# Fitting a helical minibinder to a Providencia protein

An exposed protein surface poses a double problem: a binder has to cover the greasy side chains without stranding their polar neighbors away from water. This site on Symbiotic regulator homolog 1, from Providencia, offered such a mixture, with aromatic, aliphatic and charged residues side by side.

The target sequence: MVIGSSRDWHPEIKAQSLFNSTFQALVRPEHPIIGQVTPESLTHYPHISVSRRGRTLGPIDDALRDLQLQRNVALTLPSFHSAMMLTMNSDYILPLPRHVLQGVKSVNLPLVEIELPLGLVPIFIVQAWHPRLDRDPAHQWLRQTIKQFFLEKE

The starting minibinder, 89 residues long: SPISPAMQERIKEKLRDLLDRIARALDAAAYQVAFEVFASVTAELGRILTRGEPDAEERIEELFRAAEERLRGVPFMSEEEYRRFLRRR

Backbone model:
Amino acid sequence: MVIGSSRDWHPEIKAQSLFNSTFQALVRPEHPIIGQVTPESLTHYPHISVSRRGRTLGPIDDALRDLQLQRNVALTLPSFHSAMMLTMNSDYILPLPRHVLQGVKSVNLPLVEIELPLGLVPIFIVQAWHPRLDRDPAHQWLRQTIKQFFLEKE
Amino acid sequence: SPISPAMQERIKEKLRDLLDRIARALDAAAYQVAFEVFASVTAELGRILTRGEPDAEERIEELFRAAEERLRGVPFMSEEEYRRFLRRR
Repeated sequence: MVIGSSRDWHPEIKAQSLFNSTFQALVRPEHPIIGQVTPESLTHYPHISVSRRGRTLGPIDDALRDLQLQRNVALTLPSFHSAMMLTMNSDYILPLPRHVLQGVKSVNLPLVEIELPLGLVPIFIVQAWHPRLDRDPAHQWLRQTIKQFFLEKE
Repeated sequence: SPISPAMQERIKEKLRDLLDRIARALDAAAYQVAFEVFASVTAELGRILTRGEPDAEERIEELFRAAEERLRGVPFMSEEEYRRFLRRR
């Protein structure tokens, strides 16, 4: 069994969605962009990226490039918490995956969520297995156990 | 399932703990390692459980010890800190 992002599996491979992930963004509560979010306005403010390796290109940059736009990623940080602290004290825009936002929203920081009107396609996180295992009772138990944990976290 | 009810509960507890660590990751690197450990543990559990060998439960405990080794030194929020954050809603 494989757990990961959805991709082109061999047609025989069985798969089940566990959850999806897409981007939203955080800004300070009185940020000038609130109520005026467009692909263009997103480029008028610097962005923070949270990345282990300092990646400069991602799905947001690909979507903007398709519209002949480019954002300024002024800062790349490894820490979600440090990025959120900088965001709440600045005009930076902080894009984060939705499932990360759910975890950090419980800390009740003074940040406002905005949508990214860029037509981004959700990334589905799936569990996938060979058809040979599809009816194996132990494998079924494991898949059901894993799926139930994701249902409970909703 | 060919494993004892006690081992079934042990597996559930361990998988829940690994998922909670993903949620408590303090940076992107910690998030990725925790997710990779979770994914690799589930893959190996699938192999152990479907082979049905007599030492399955011993191999599962070895798997869990190896998972903990991979997570040593990875920066997670403590369970107490995480619970406090969740309660402040």

All structures here were modeled, and every verdict on binding is a prediction drawn from them, not a measurement.

At the start, the binder's first helix lay against target W141, F149 and F150. Its second helix reached from target R52 and H99 across to I3 and L142. Each variant was built on and compared with the current lead, meaning the best design so far, and its substitutions were kept only if predicted binding improved.

## 1. P2V and Y31A

P2V with Y31A left predicted binding essentially unchanged. Binder Y31 had rested against target H99 and hydrogen-bonded to it, whereas alanine did neither. Position 2 made no lasting contact in either form. The tyrosine therefore seemed dispensable at this stage.

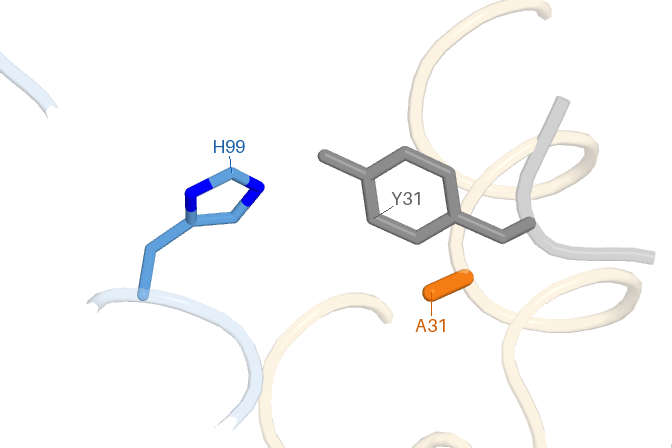
Y31A beside target H99, with the old side chain in gray, the new one in orange and target residues in blue. Each close-up shows one of several predicted models, with close polar atoms joined by dashes; the description keeps to bonds found in a majority of the models.

## 2. I11E, F38Y and L49F

The variant carrying I11E, F38Y and L49F was predicted to bind far worse. The original residues had covered hydrophobic target side chains: I3, W141, L142 and F150. The new complex could not be modeled reliably. Added charge, polarity or bulk might each have disturbed that patch.

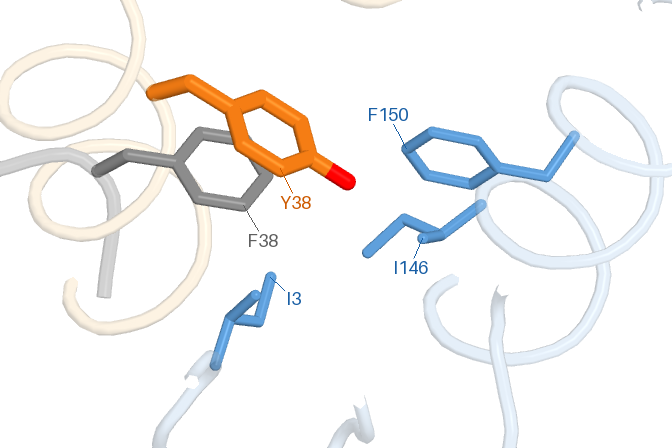
F38Y with target I3, I146 and F150.

## 3. D27Y, F35E and F85I

Together, D27Y, F35E and F85I reduced predicted binding. Binder position 27 traded target P78 for V107, while position 85 lost a faint contact with target S106. Glutamate at 35 gave up the phenylalanine's packing against target G4 and I125. Replacing an aromatic ring with a charge was a plausible cost, though it was not tested alone.

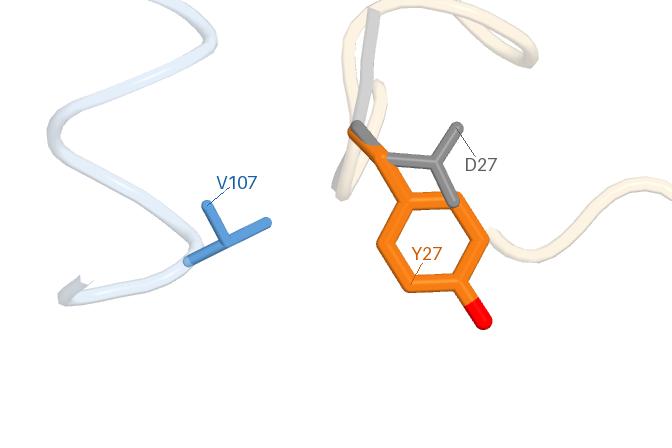
D27Y near target V107, with the old binder laid onto the new pose.

## 4. L15P and L49K

L15P plus L49K was computed to be highly unfavorable. Binder L15 had touched target F149, and binder L49 had covered target W141 and L142. No dependable pose emerged, so only general chemistry offers a reason: proline disrupts helices, and lysine is costly to bury.

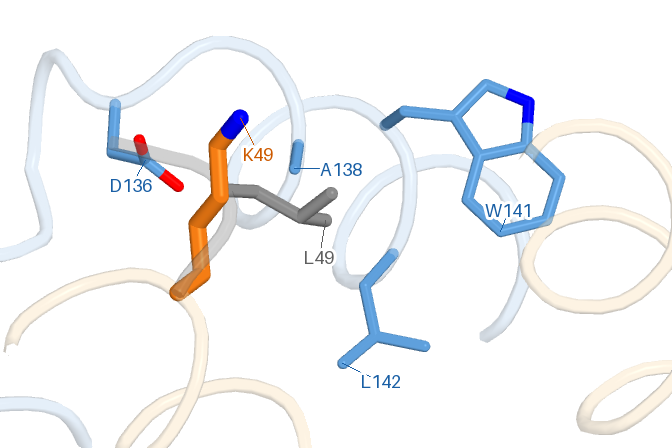
L49K with target D136, A138, W141 and L142.

## 5. K12V and L49I

With K12V and L49I, predicted binding stayed about level. Both positions let go of target W141, but valine retained target F149, and isoleucine kept target L142 while adding A138. Position 49 apparently tolerated another aliphatic side chain of the same size.

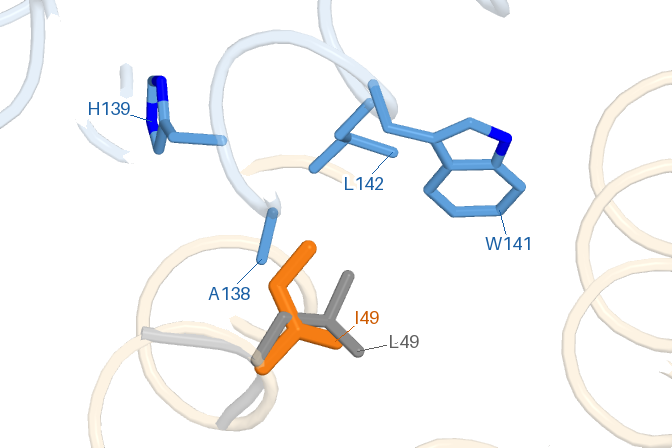
L49I among target A138, H139, W141 and L142.

## 6. A25L and R88E

A25L and R88E made little difference to predicted binding. The old residues had only grazed target F80 and N108, and neither replacement found a steady partner. Elsewhere, binder L26 and L86 gained packing while binder K12 and F38 lost some, perhaps an even trade.

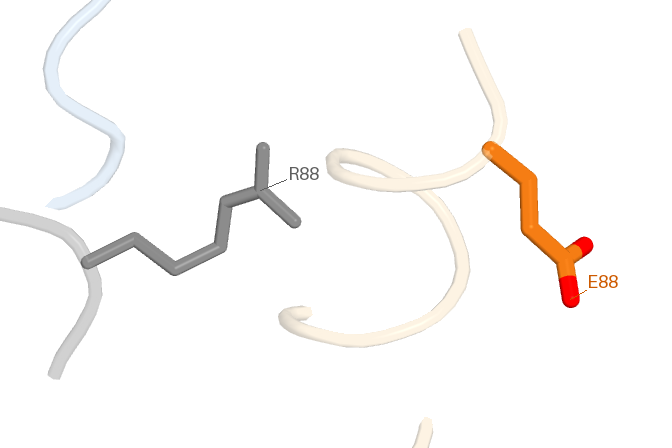
R88E, with the old binder laid onto the new pose and no target residue close enough to draw.

## 7. L15Y and F35S

Pairing L15Y with F35S was computed to be roughly neutral. The larger tyrosine kept target F149 and also reached L142 and I146, while serine abandoned target G4 and I125. A gain on one helix may have offset a loss on the other, or both may have mattered little.

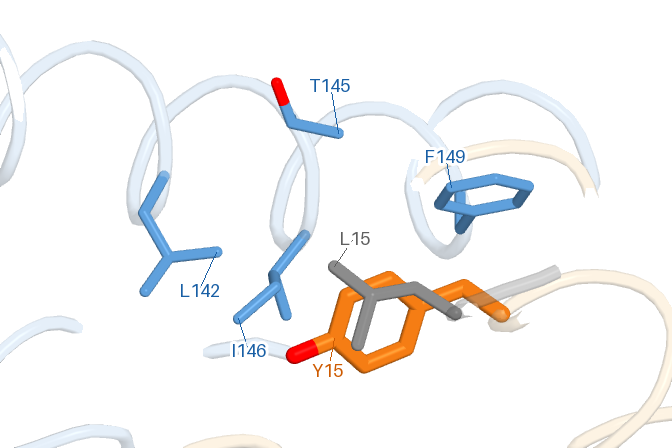
L15Y with target L142, T145, I146 and F149.

## 8. A39L and L49K

Predicted binding was sharply reduced by A39L and L49K. Binder A39 had sat just within reach of target I3, but the variant could not be placed with confidence. Both variants containing L49K had now fared badly, suggesting that charge was unwelcome beside target W141 and L142, although each carried another suspect substitution.

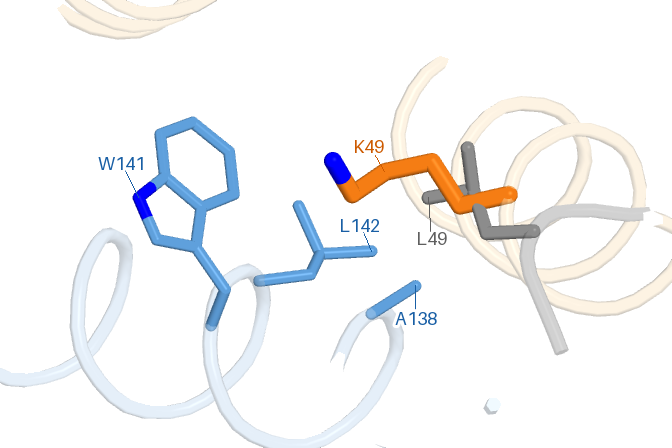
L49K beside target A138, W141 and L142.

## 9. L26K, T42A and R89Q

With L26K, T42A and R89Q, the design was predicted to bind better and became the current lead. Binder K26 formed a backbone hydrogen bond to target S106, and binder Q89 hydrogen-bonded to target K105. Alanine at 42 only brushed target I3 and I146, where threonine had packed.

The binder also shifted, gaining a salt bridge from its E36 to target R52 and losing the backbone bond from its A28 to target P78. A smaller residue at 42 may have allowed this resettling, but the three effects could not be separated.

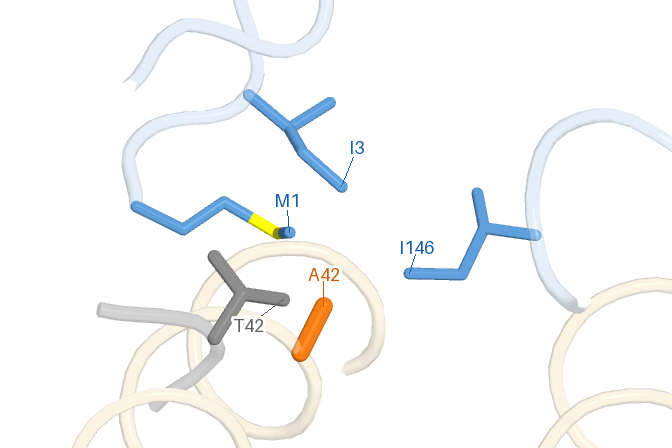
T42A with target M1, I3 and I146.

## 10. K12N and F35L

K12N and F35L greatly reduced predicted binding. Binder K12 had lain against target W141, which the shorter asparagine scarcely reached, and leucine at 35 lost target I125. Lost packing is a reasonable explanation, but it does not fully account for the size of the drop, since K12V and F35S had been tolerated in the earlier pose.

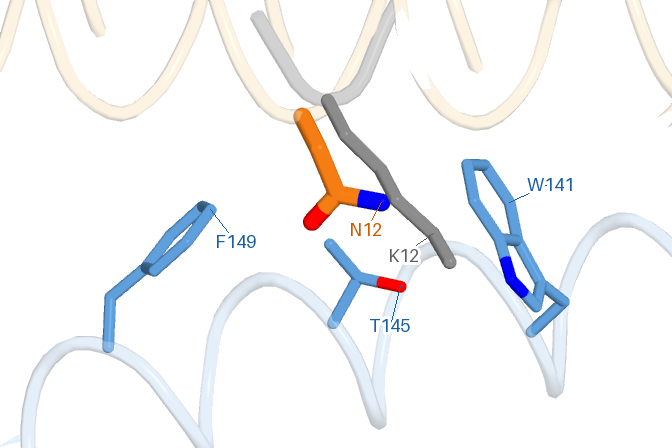
K12N with target W141, T145 and F149.

## 11. I11L and D27L

After I11L and D27L, predicted binding was about the same. Leucine at 11 preserved the contact with target W141. Leucine at 27 settled against target H81 and V107, whereas aspartate had made only glancing contacts. Other packing appeared too, but binder L49 lost target L142, and the extra contacts brought no clear benefit.

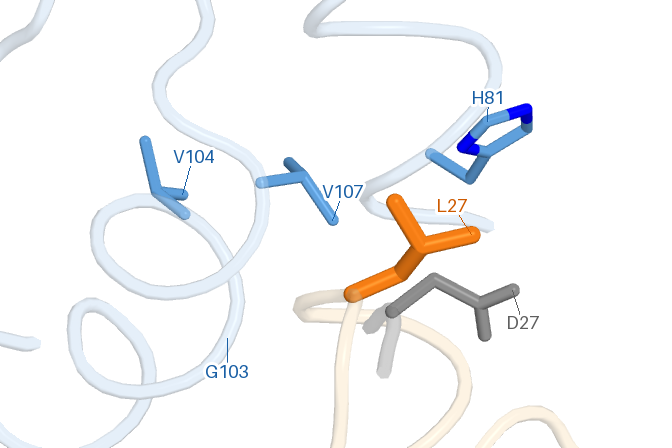
D27L among target H81, G103, V104 and V107.

## 12. I11R, L45A and F85G

The combination of I11R, L45A and F85G was computed to be unfavorable. All three positions loosened or lost their packing, against target W141, L142 and K105 respectively. Binder L49 also slipped off target L142. Thinner hydrophobic coverage probably contributed, and glycine may have destabilized the fourth helix.

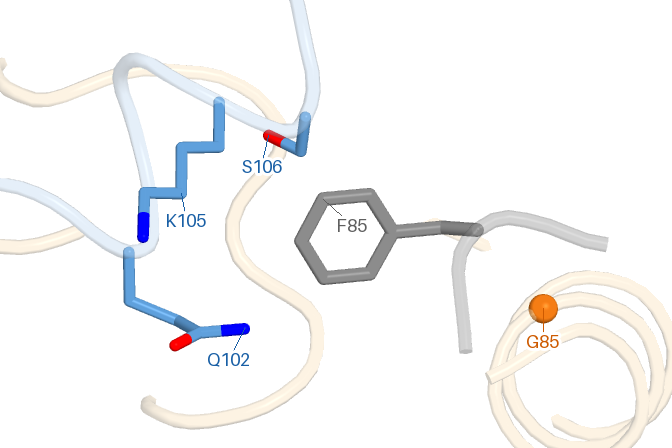
F85G with target Q102, K105 and S106.

## 13. F35G and L49R

F35G and L49R gave a design predicted to bind much worse. Glycine lost target I125, and arginine left target W141 and L142 for P137. The pose moved, breaking the salt bridge to target R52 and contacts with F149 and F150. This again fit a preference for a nonpolar residue at 49, though glycine within a helix could also have hurt.

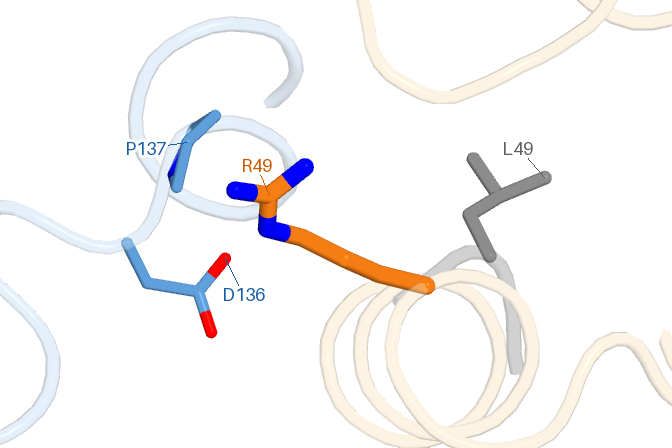
L49R near target D136 and P137, with the old binder laid onto the new pose.

## 14. R16E and A28L

Predicted binding held roughly steady with R16E and A28L. Leucine packed against target F80 and V100 and made a backbone hydrogen bond with G103, which alanine had merely skimmed. Glutamate at 16 kept target F149 but forfeited the arginine's salt bridge to target E152. The two effects may have canceled.

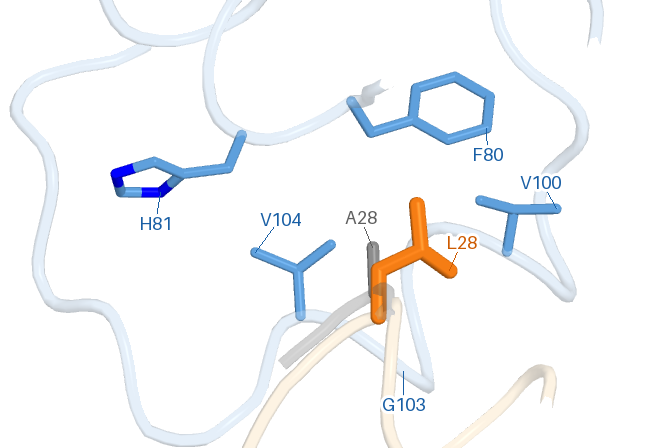
A28L with target F80, H81, V100, G103 and V104.

## 15. Q8K and D27G

Q8K and D27G improved predicted binding, and both passed into the current lead. Lysine lay against target W141 as glutamine had. Glycine, replacing a loosely engaged aspartate, made backbone hydrogen bonds with target G103 and S106. Nearby, binder A23 and A25 gained backbone bonds to target Q102 and S106.

Having no side chain, glycine can adopt conformations that are difficult for aspartate, tyrosine or leucine. That may have let the loop approach more closely, although a contribution from Q8K could not be excluded.

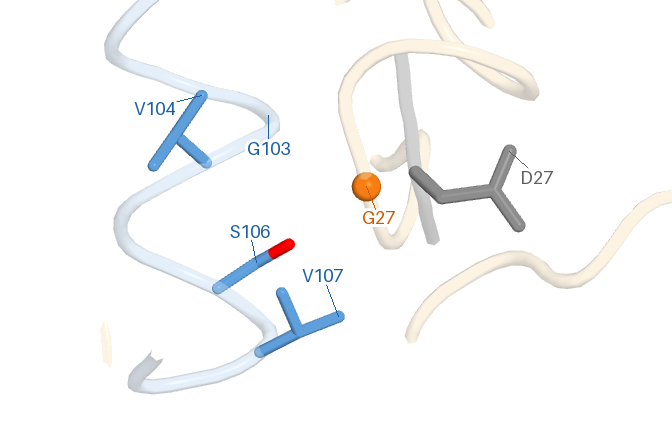
D27G alongside target G103, V104, S106 and V107.

## 16. L19P and A28E

L19P with A28E was predicted to bind worse. Proline kept target F150 but lost F149, and position 28 moved from target M84 to F80. The salt bridge from binder E36 to target R52 also disappeared. Strain in the first helix or a charge beside an aromatic ring could have been responsible.

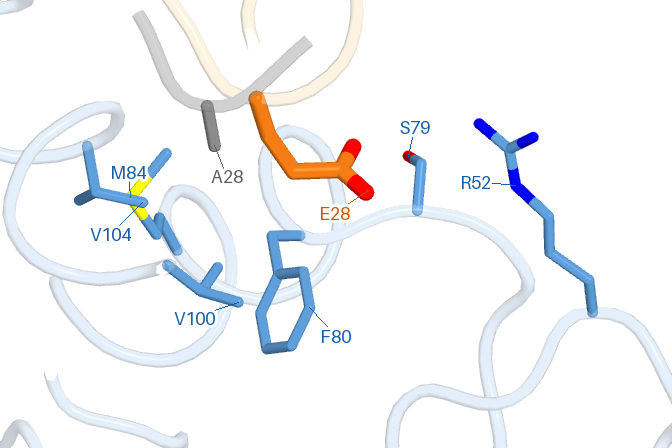
A28E with target R52, S79, F80, M84, V100 and V104.

## 17. Q32E and G46A

Q32E and G46A were computed to be favorable and joined the current lead. Glutamine had only skirted target S79 and F80, while glutamate packed against both and hydrogen-bonded to the F80 backbone. Binder A28 also gained target H81. A carboxylate is a strong hydrogen-bond acceptor, which may explain the fit. Alanine at 46, like glycine, touched the target only lightly, but may have steadied its helix.

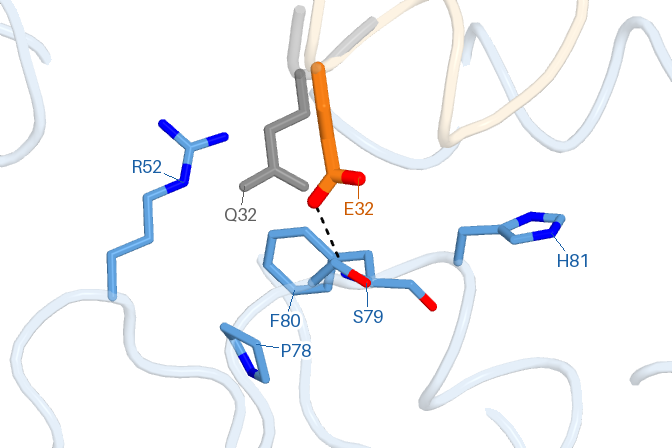
Q32E with target R52, P78, S79, F80 and H81.

## 18. E32Q, L45W and A46T

Predicted binding fell steeply with E32Q, L45W and A46T. Restoring glutamine lost the bond to target F80. Tryptophan reached target W141 as well as L142, and threonine packed against target M1 and H139. However, binder A28 and A29 left target H81, and binder R16 lost its salt bridge. The added bulk may have pried the helix away, compounding the reversal at 32.

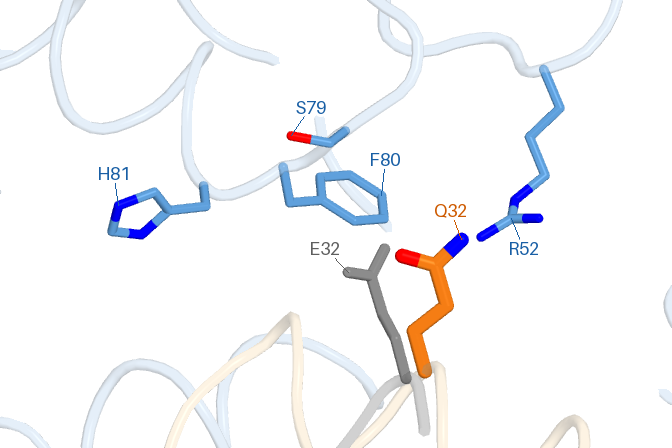
E32Q with target R52, S79, F80 and H81.

## What this target wants

Variant 17 was the best design overall, with a confidently modeled interface and far better predicted binding than the start. It carried Q8K, L26K, D27G, Q32E, T42A, G46A and R89Q.

Its sequence: SPISPAMKERIKEKLRDLLDRIARAKGAAAYEVAFEVFASVAAELARILTRGEPDAEERIEELFRAAEERLRGVPFMSEEEYRRFLRRQ

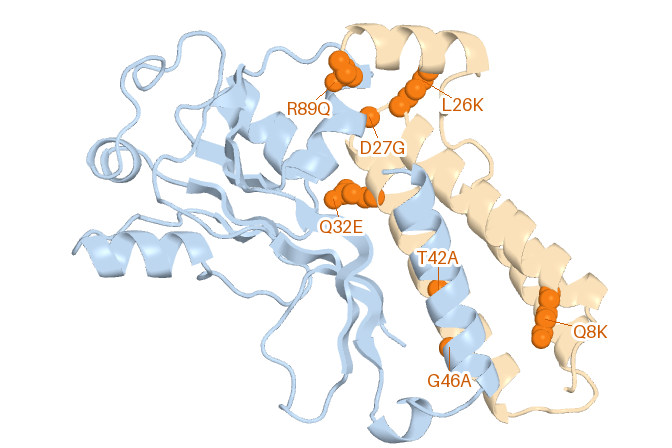
The final complex, with the target in pale blue, the binder in pale orange and side chains that differ from the start as orange spheres.

The predictions favored keeping the target's hydrophobic patch covered. Binder I11, L15, L19, F38, L45 and L49 supplied nonpolar side chains for target I3, W141, L142, F149 and F150, helped by the long lysines at binder positions 8 and 12. At the rim, binder R16 and D20 paired with target E152 and K153, and binder F85 rested against target Q102, K105 and S106.

The predicted gains came in groups of substitutions, each accompanied by new hydrogen bonds. They favored glycine at binder position 27, with the loop backbone meeting target G103 and S106, glutamate at 32 facing the target F80 backbone, and small residues at 42 and 46.

The predictions disfavored combinations that put proline in the first helix, charge at binder positions 11 or 49, or a much smaller or larger residue at 45. Most variants replacing binder F35 also lost ground, although it made no steady contact in the final model.